The target is a DUF6916 domain-containing protein from an Anaerolineales bacterium.

Target sequence: MLDKLTRENFAPHLGEPFRMRLSETEWVDVVLHDVQSLGARPADGWGREHNARTEPFSVVFRFPRELAAPQMMFELSHETLGDLPGLFLVPVAMDENGRYYEAVFN

Starting antibody Fv, numbered sequentially along each chain: VH: QVQLVQSGAEVKKPGSSVKVSCKSSGGSLGGQVISWVRQAPGQGLDWMGGIIPILDYAAYAQKFQGRVTISADIFSNTAYMELNSLTSEDTAVYFCARLDGEGNGIYFDVWGQGTTVTVSS VL: QSALTQPPAVSGTPGQRVTISCSGSDSNKRRSFINWYQQFPGTAPKLLIYSDDERPSVVPDRFSGSKSGTSASLAISGLQSEDEAEYYCAANGGSFRKAVFGGGTQLTVL

The two are predicted to dock like this:
């Protein structure tokens, strides 16, 4: 599932809410804030040997300002992209609009 | 409570390689983000790169791109940094450090004790 | 350029308040947290201030951080001889992949 996603799958959904599970019954909206390429890998066989993407990318989600979530795996979902069952989210910034968490798709 | 314990000091000849280990105790590496930082004698801190072990994703500072390989083995709870084509300018103390993010930012909250690498002929 | 600029040295006498500045480019620093590390000779750095102005509980409250625009500052009030150390600011540029340290500031307590 996650291994099939591309940067182009996410780009149309900039500014859209994704749902993130906080508990068995509780979800919160986080907003897709940024999508960026991490550079294409050379077609030299390393990617085939490691089952890695030819173009890794990252996305940044904006969390509510009051939600200081830890650095860990989170379950997200999106109406169009479906279930995102294990995104490792790293807090990378904060401003008056929210807290910003980066997920790498390697 | 989490500690990072690094391998011992090394003396290397120019043109060789060094591989420094960083073992996590008191916590699983699979939930951590590990960086490598070096400090030449009398100089400042120089970020080399880092890894997200659960993703097997490493990123490098531009100045070290092509000479450094950062890896991790979650099974042995150990991160590694390998630097190739050593010169005397690579003489430094090499630190591993954990980035800890509790939603307020990302910062290096736990540091290894450092590994001195001396490159001399 | 994501460089962070610090003065190479500052000094003060016991009891004084000293500040150490950290300045960088506009493009990366506005959204980045600035962290401060203290380092004594022969030891690893240790976290002193995180997230611009937050202090770990083990750090005395005479240490404080602030940030305004592209400038960050570490303040040390009630200066003590044990504060003599090297101090580094650091930022991540909005990504774990973009960490950078300032050049360091040697604090001398006269």

None of these antibodies was made or tested, so every structure and binding effect here is a prediction.

The first step combines heavy-chain D56G with light-chain F33Y. D56, in CDR-H2, hydrogen-bonds to target N106 through its backbone, while F33, in CDR-L1, lies against target V92, A93 and M94. The pair is predicted to be neutral, and the starting design remains the current lead. G56 keeps the bond, which needs no side chain, and Y33 still covers A93 and M94.

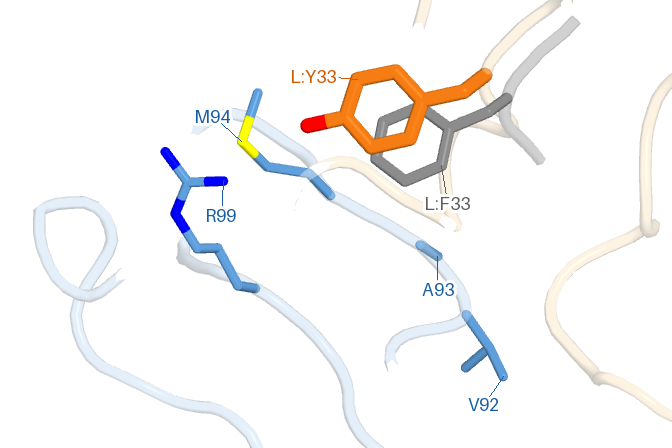
Light-chain F33Y near target V92, A93 and M94, with the old side chain in gray, the new one in orange and target residues in blue. The close-ups each come from a single predicted structure, whose polar contacts are dashed; the description keeps to bonds found in a majority of the models.

Next comes heavy-chain I52V/Y57R, both in CDR-H2. I52 rests on target F88, and Y57 spans target L38, V104 and N106. Predicted binding is much weaker. The variant has no reliable modelled placement, so its contacts are unknown. Shortening one side chain and charging another may leave these largely hydrophobic patches poorly covered.

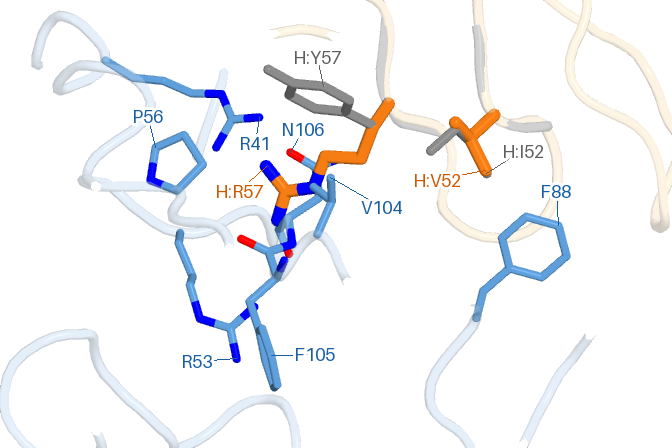
Heavy-chain I52V/Y57R laid onto the earlier design's pose, near target F88, V104 and N106.

Light-chain S95L/R97E alters CDR-L3, where S95 hydrogen-bonds to target E102 and R97 forms a salt bridge with it while touching target L38. The variant underperforms badly in silico. L95 gains contact with target V90, E102 and V104, but E97 only grazes target Q36. The charge reversal probably sets up repulsion with target E102.

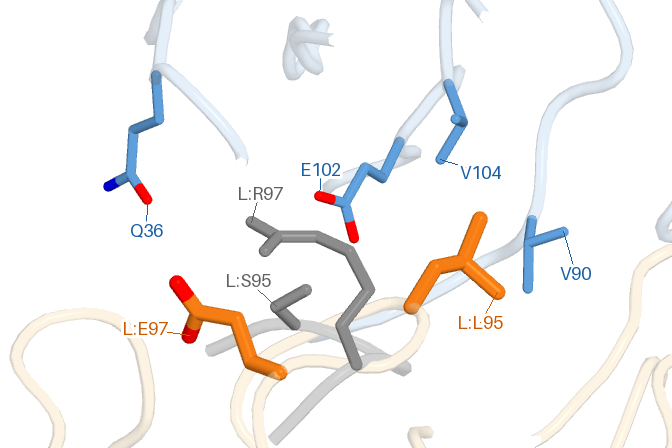
Light-chain S95L/R97E near target Q36, V90, E102 and V104, with the old binder laid onto the new pose.

In CDR-H1, the next step is heavy-chain G31N/V33I. G31 hardly reaches target F88, while V33 sits against it. Predicted affinity increases, and this variant becomes the current lead. N31 makes a backbone hydrogen bond to target Q71, and I33 extends across target Q71, F88 and V90. Light-chain R31 also gains a salt bridge to target D95. Fuller hydrophobic coverage and the added polar bonds could each contribute.

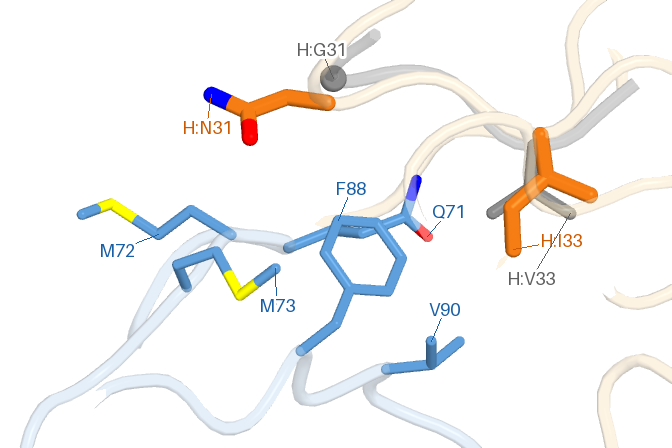
Heavy-chain G31N/V33I near target Q71, F88 and V90.

Heavy-chain N31F is then paired with light-chain F96S. N31 holds its new bond to target Q71. F96, in CDR-L3, contacts target V90, E102 and V104, with a backbone hydrogen bond to E102. Predicted binding is about the same, so neither mutation is kept. F31 trades the bond for contact with target M73 and F88. S96 adds a hydrogen bond to target E102 as light-chain S95 loses its own, so gains and losses may cancel.

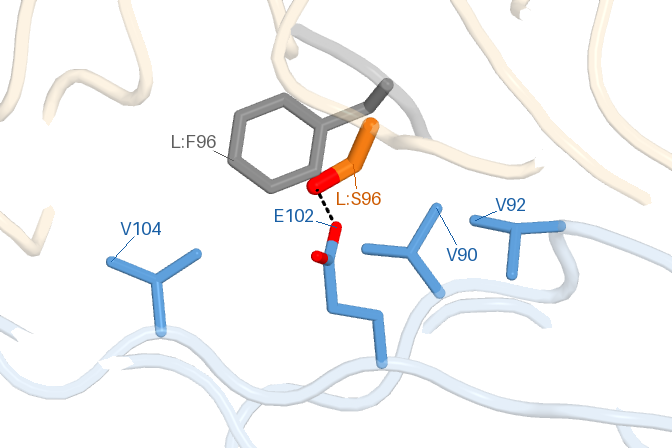
Light-chain F96S near target V90, E102 and V104.

The following step joins heavy-chain L99S and light-chain R97G. L99, in CDR-H3, has a backbone hydrogen bond to target Q71, and R97 engages target Q36, L38 and E102. The combination is neutral in silico and is set aside. S99 keeps the bond, while G97 makes no lasting contact. The salt bridge thus looks dispensable here, suggesting that any harm from R97E came from the added negative charge.

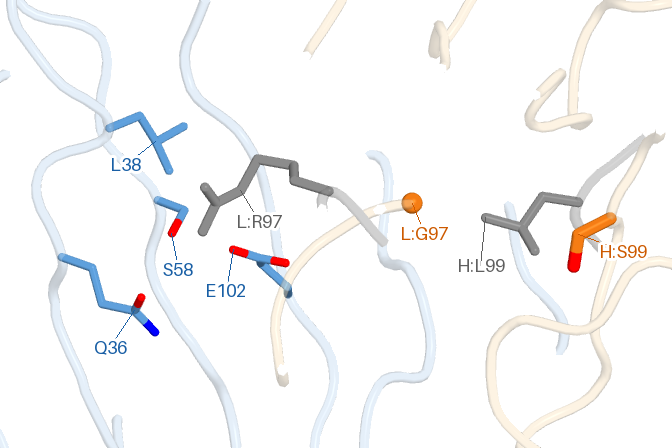
Light-chain R97G and heavy-chain L99S, with target Q36, L38 and E102.

Heavy-chain Y57D with light-chain R30Y replaces the ring over target L38, V104 and N106, along with a CDR-L1 arginine that has no steady partner. Predicted affinity decreases. Y30 finds a broad patch including target D34, V60 and Y100, but D57 reaches only N106. The backbone bonds from heavy-chain L55 and D56 to N106 disappear, as does that from heavy-chain G101 to target Q71. These losses apparently outweigh the new patch.

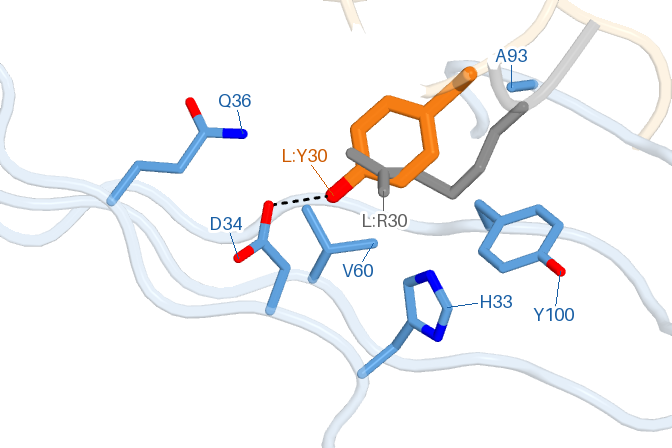
Light-chain R30Y near target D34, V60, A93 and Y100.

Heavy-chain Q32Y/L99Q changes two residues beside target Q71: Q32 brushes it, and L99 bonds to it through the backbone. The pair is predicted to be beneficial and joins the current lead. Y32 only skims target Q71 and F88, and Q99 keeps the same bond. The contacts do not explain the gain.

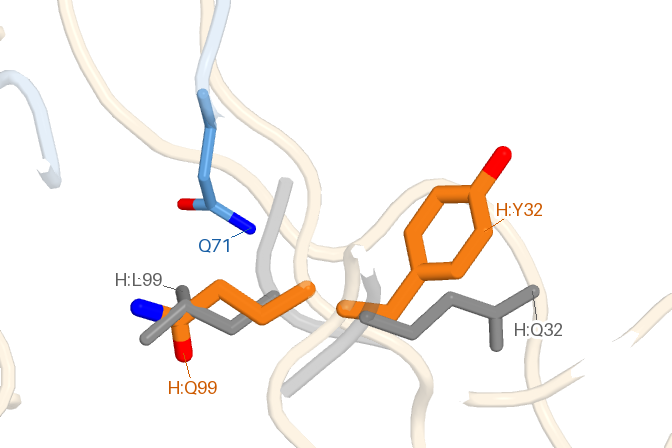
Heavy-chain Q32Y/L99Q beside target Q71.

Heavy-chain E102T and light-chain F96Y follow. The heavy-chain glutamate, in CDR-H3, lies loosely by target A69, P70, P91 and Y101. F96 contacts target E102 and V104 and keeps its backbone bond to the former. This variant underperforms the current lead in silico. T102 is just as loose, while Y96 adds target V90 and V92 but loses the bond. The extra hydroxyl may shift CDR-L3, since light-chain R97 also releases target Q36.

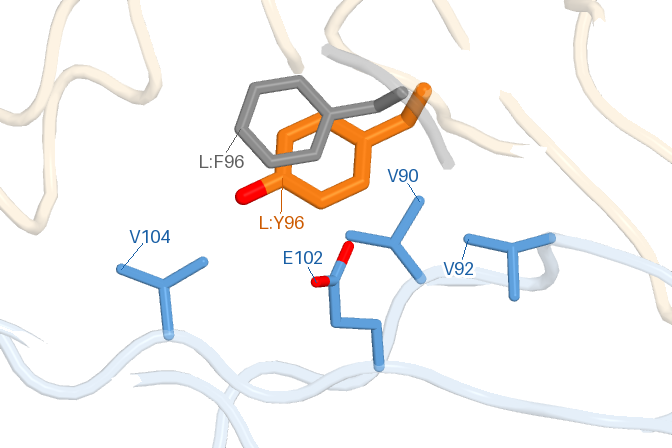
Light-chain F96Y near target V90, V92, E102 and V104.

Another step couples heavy-chain I54M with light-chain F96D. I54, in CDR-H2, covers target M73 and F88, and F96 sits against target E102 and V104. Predicted affinity decreases sharply. Neither new residue holds a steady contact, and light-chain R97 lets go of target Q36 and L38. An aspartate is probably repelled by target E102, though the lost isoleucine contacts may matter too.

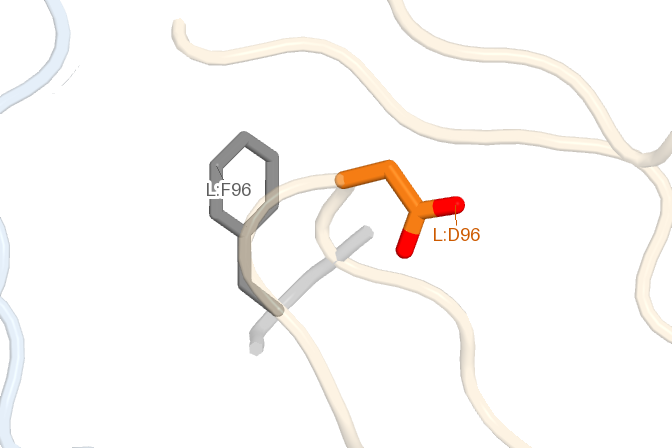
Light-chain F96D with the old binder laid onto the new pose and no target residue close enough to be drawn.

Within CDR-H3, heavy-chain D100R/G103I replaces an aspartate that grazes target Q71 and a glycine whose backbone bonds to target A69 and R99. Predicted binding is weaker. R100 remains marginal, and I103 touches target A68 and keeps the R99 bond but loses the one to A69. A branched side chain may disfavor the backbone shape that glycine allows.

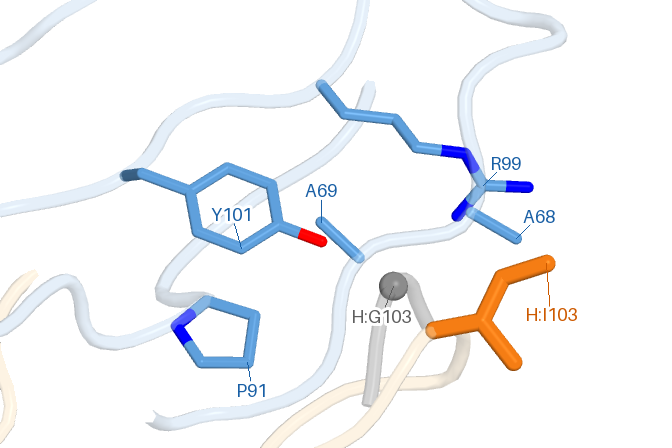
Heavy-chain G103I near target A68, A69 and R99.

With heavy-chain I52F/Q99R, the residues replaced rest on target F88 and bond to target Q71, respectively. The pair is predicted to be strongly deleterious. Both contacts survive, but heavy-chain I33 leaves target V90 and heavy-chain L55 loses target V104 and N106. The bulkier side chains may push their neighbors out of place.

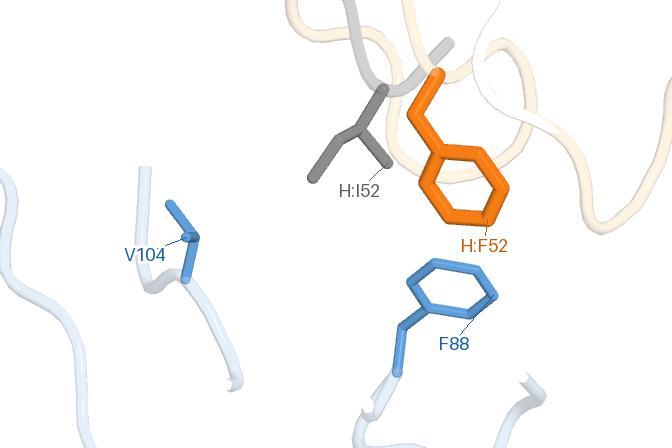
Heavy-chain I52F near target F88 and V104.

Heavy-chain G101S/G103P changes CDR-H3 glycines that make backbone bonds, G101 to target Q71 and G103 to target A69 and R99. The variant underperforms in silico. S101 keeps its bond, whereas P103 merely leans on target A68 and A69, and heavy-chain Q99 loses its bond to Q71. Proline lacks an amide hydrogen and restricts the backbone, which could explain the lost bonds.

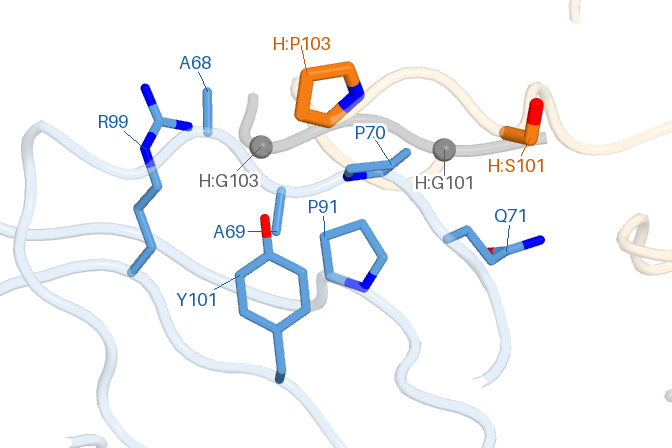
Heavy-chain G101S/G103P near target A69, Q71 and R99.

Then comes heavy-chain D56N/G105R. D56 bonds to target N106 through its backbone, and G105, in CDR-H3, just reaches target P91. Predicted binding is far weaker. N56 preserves the bond and R105 finds no steady partner, while heavy-chain I106 loses target V90 and light-chain F96 loses its bond to target E102. Because D56G was tolerated earlier, distortion by the arginine is the likelier cause.

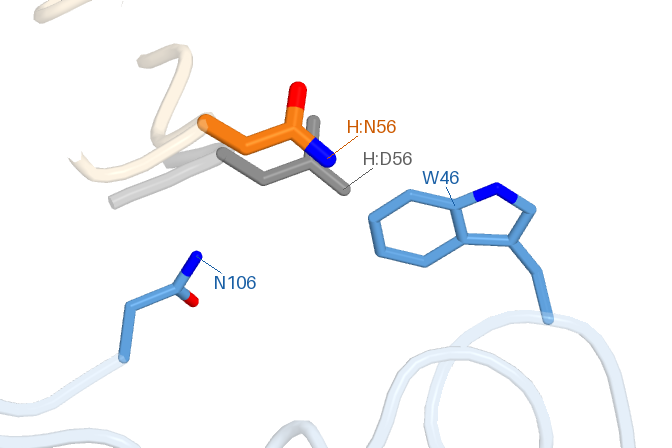
Heavy-chain D56N near target W46 and N106.

Heavy-chain Y57L/E102V revisits the tyrosine over target L38, V104 and N106 and the glutamate loosely facing target P70. Predicted affinity decreases. V102 settles against P70, but L57 misses L38, and heavy-chain L55 and D56 lose their bonds to N106. Hydrophobicity alone seems insufficient at position 57.

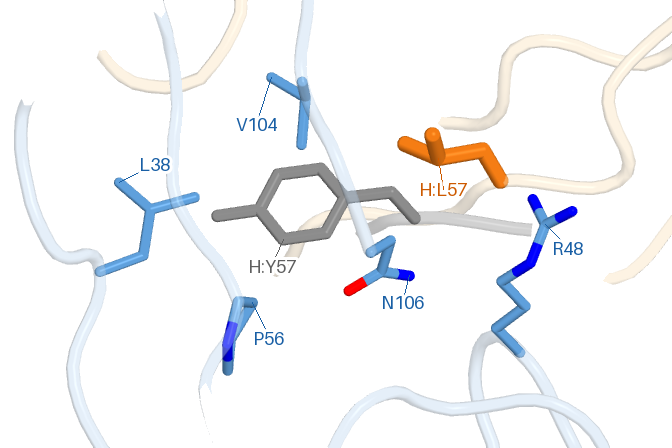
Heavy-chain Y57L near target L38, V104 and N106.

Heavy-chain Y57M changes the same tyrosine, alongside light-chain R30I, whose arginine now touches target Y100. The pair is predicted to be deleterious. M57 contacts only target N106, and I30 only skims target A93. The bonds from heavy-chain L55 and D56 to N106 vanish again, suggesting that the tyrosine ring holds CDR-H2 in position.

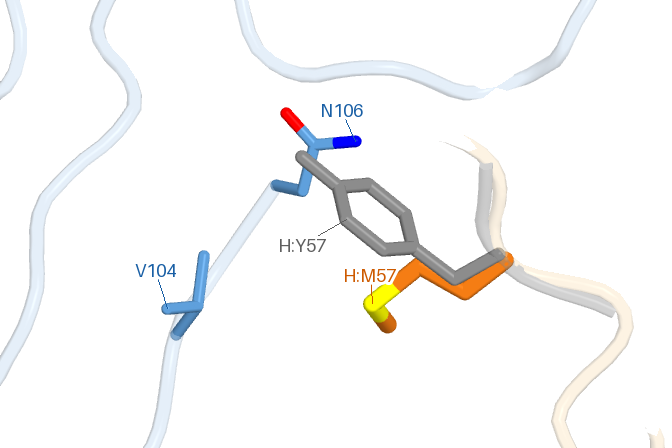
Heavy-chain Y57M near target V104 and N106, with the old binder laid onto the new pose.

Heavy-chain L55V is combined with light-chain F96S. L55 touches target V104 and makes a backbone bond to target N106, while F96 engages target E102 and V104. The variant outperforms the current lead in silico and replaces it. V55 retains both interactions, and heavy-chain I52 now reaches V104 too. S96 touches target V90, keeps the backbone bond to E102 and takes over a hydrogen bond to it from light-chain S95. Heavy-chain N104 gains a backbone bond to target A93. The smaller side chains may let the loops seat more closely, but F96S was earlier part of a neutral pair, so neither mutation can be credited alone.

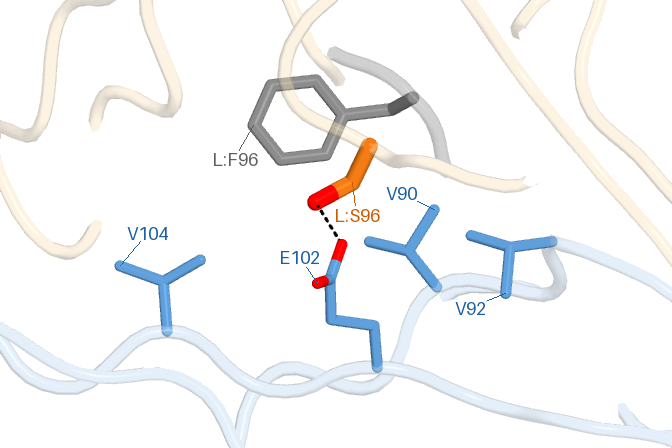
Light-chain F96S beside target V90, E102 and V104.

This last lead is the best design, carrying heavy-chain G31N/Q32Y/V33I/L55V/L99Q and light-chain F96S. Its interface is modelled with confidence, and its predicted binding is much stronger than that of the starting design.

Final sequence: VH: QVQLVQSGAEVKKPGSSVKVSCKSSGGSLGNYIISWVRQAPGQGLDWMGGIIPIVDYAAYAQKFQGRVTISADIFSNTAYMELNSLTSEDTAVYFCARQDGEGNGIYFDVWGQGTTVTVSS VL: QSALTQPPAVSGTPGQRVTISCSGSDSNKRRSFINWYQQFPGTAPKLLIYSDDERPSVVPDRFSGSKSGTSASLAISGLQSEDEAEYYCAANGGSSRKAVFGGGTQLTVL

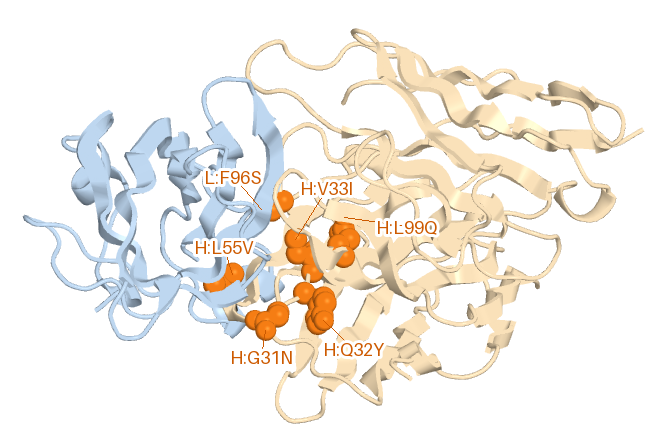
The whole final complex, with the target in pale blue, the binder in pale orange and side chains that differ from the start as orange spheres.

Because mutations came in pairs, lessons about single positions are inferences. The predictions favor medium-sized, branched hydrophobic residues at heavy-chain 33, 52, 54, 55 and 106, covering target F88, V90 and V104. They favor tyrosine at heavy-chain 57, where it spans target L38, V104 and N106 and appears to support the neighboring backbone bonds. CDR-H3 binds largely through its backbone, to target A69, Q71, A93 and R99, and fares best with its glycines intact, particularly heavy-chain 103 and 105. Facing target E102, serine or phenylalanine suits light-chain 96, and arginine fits at light-chain 97 without appearing essential.

The predictions argue against acidic residues at light-chain 96 and 97, an aromatic ring at heavy-chain 52, bulk or proline in place of the CDR-H3 glycines, and new side-chain contacts that come at the cost of existing backbone hydrogen bonds.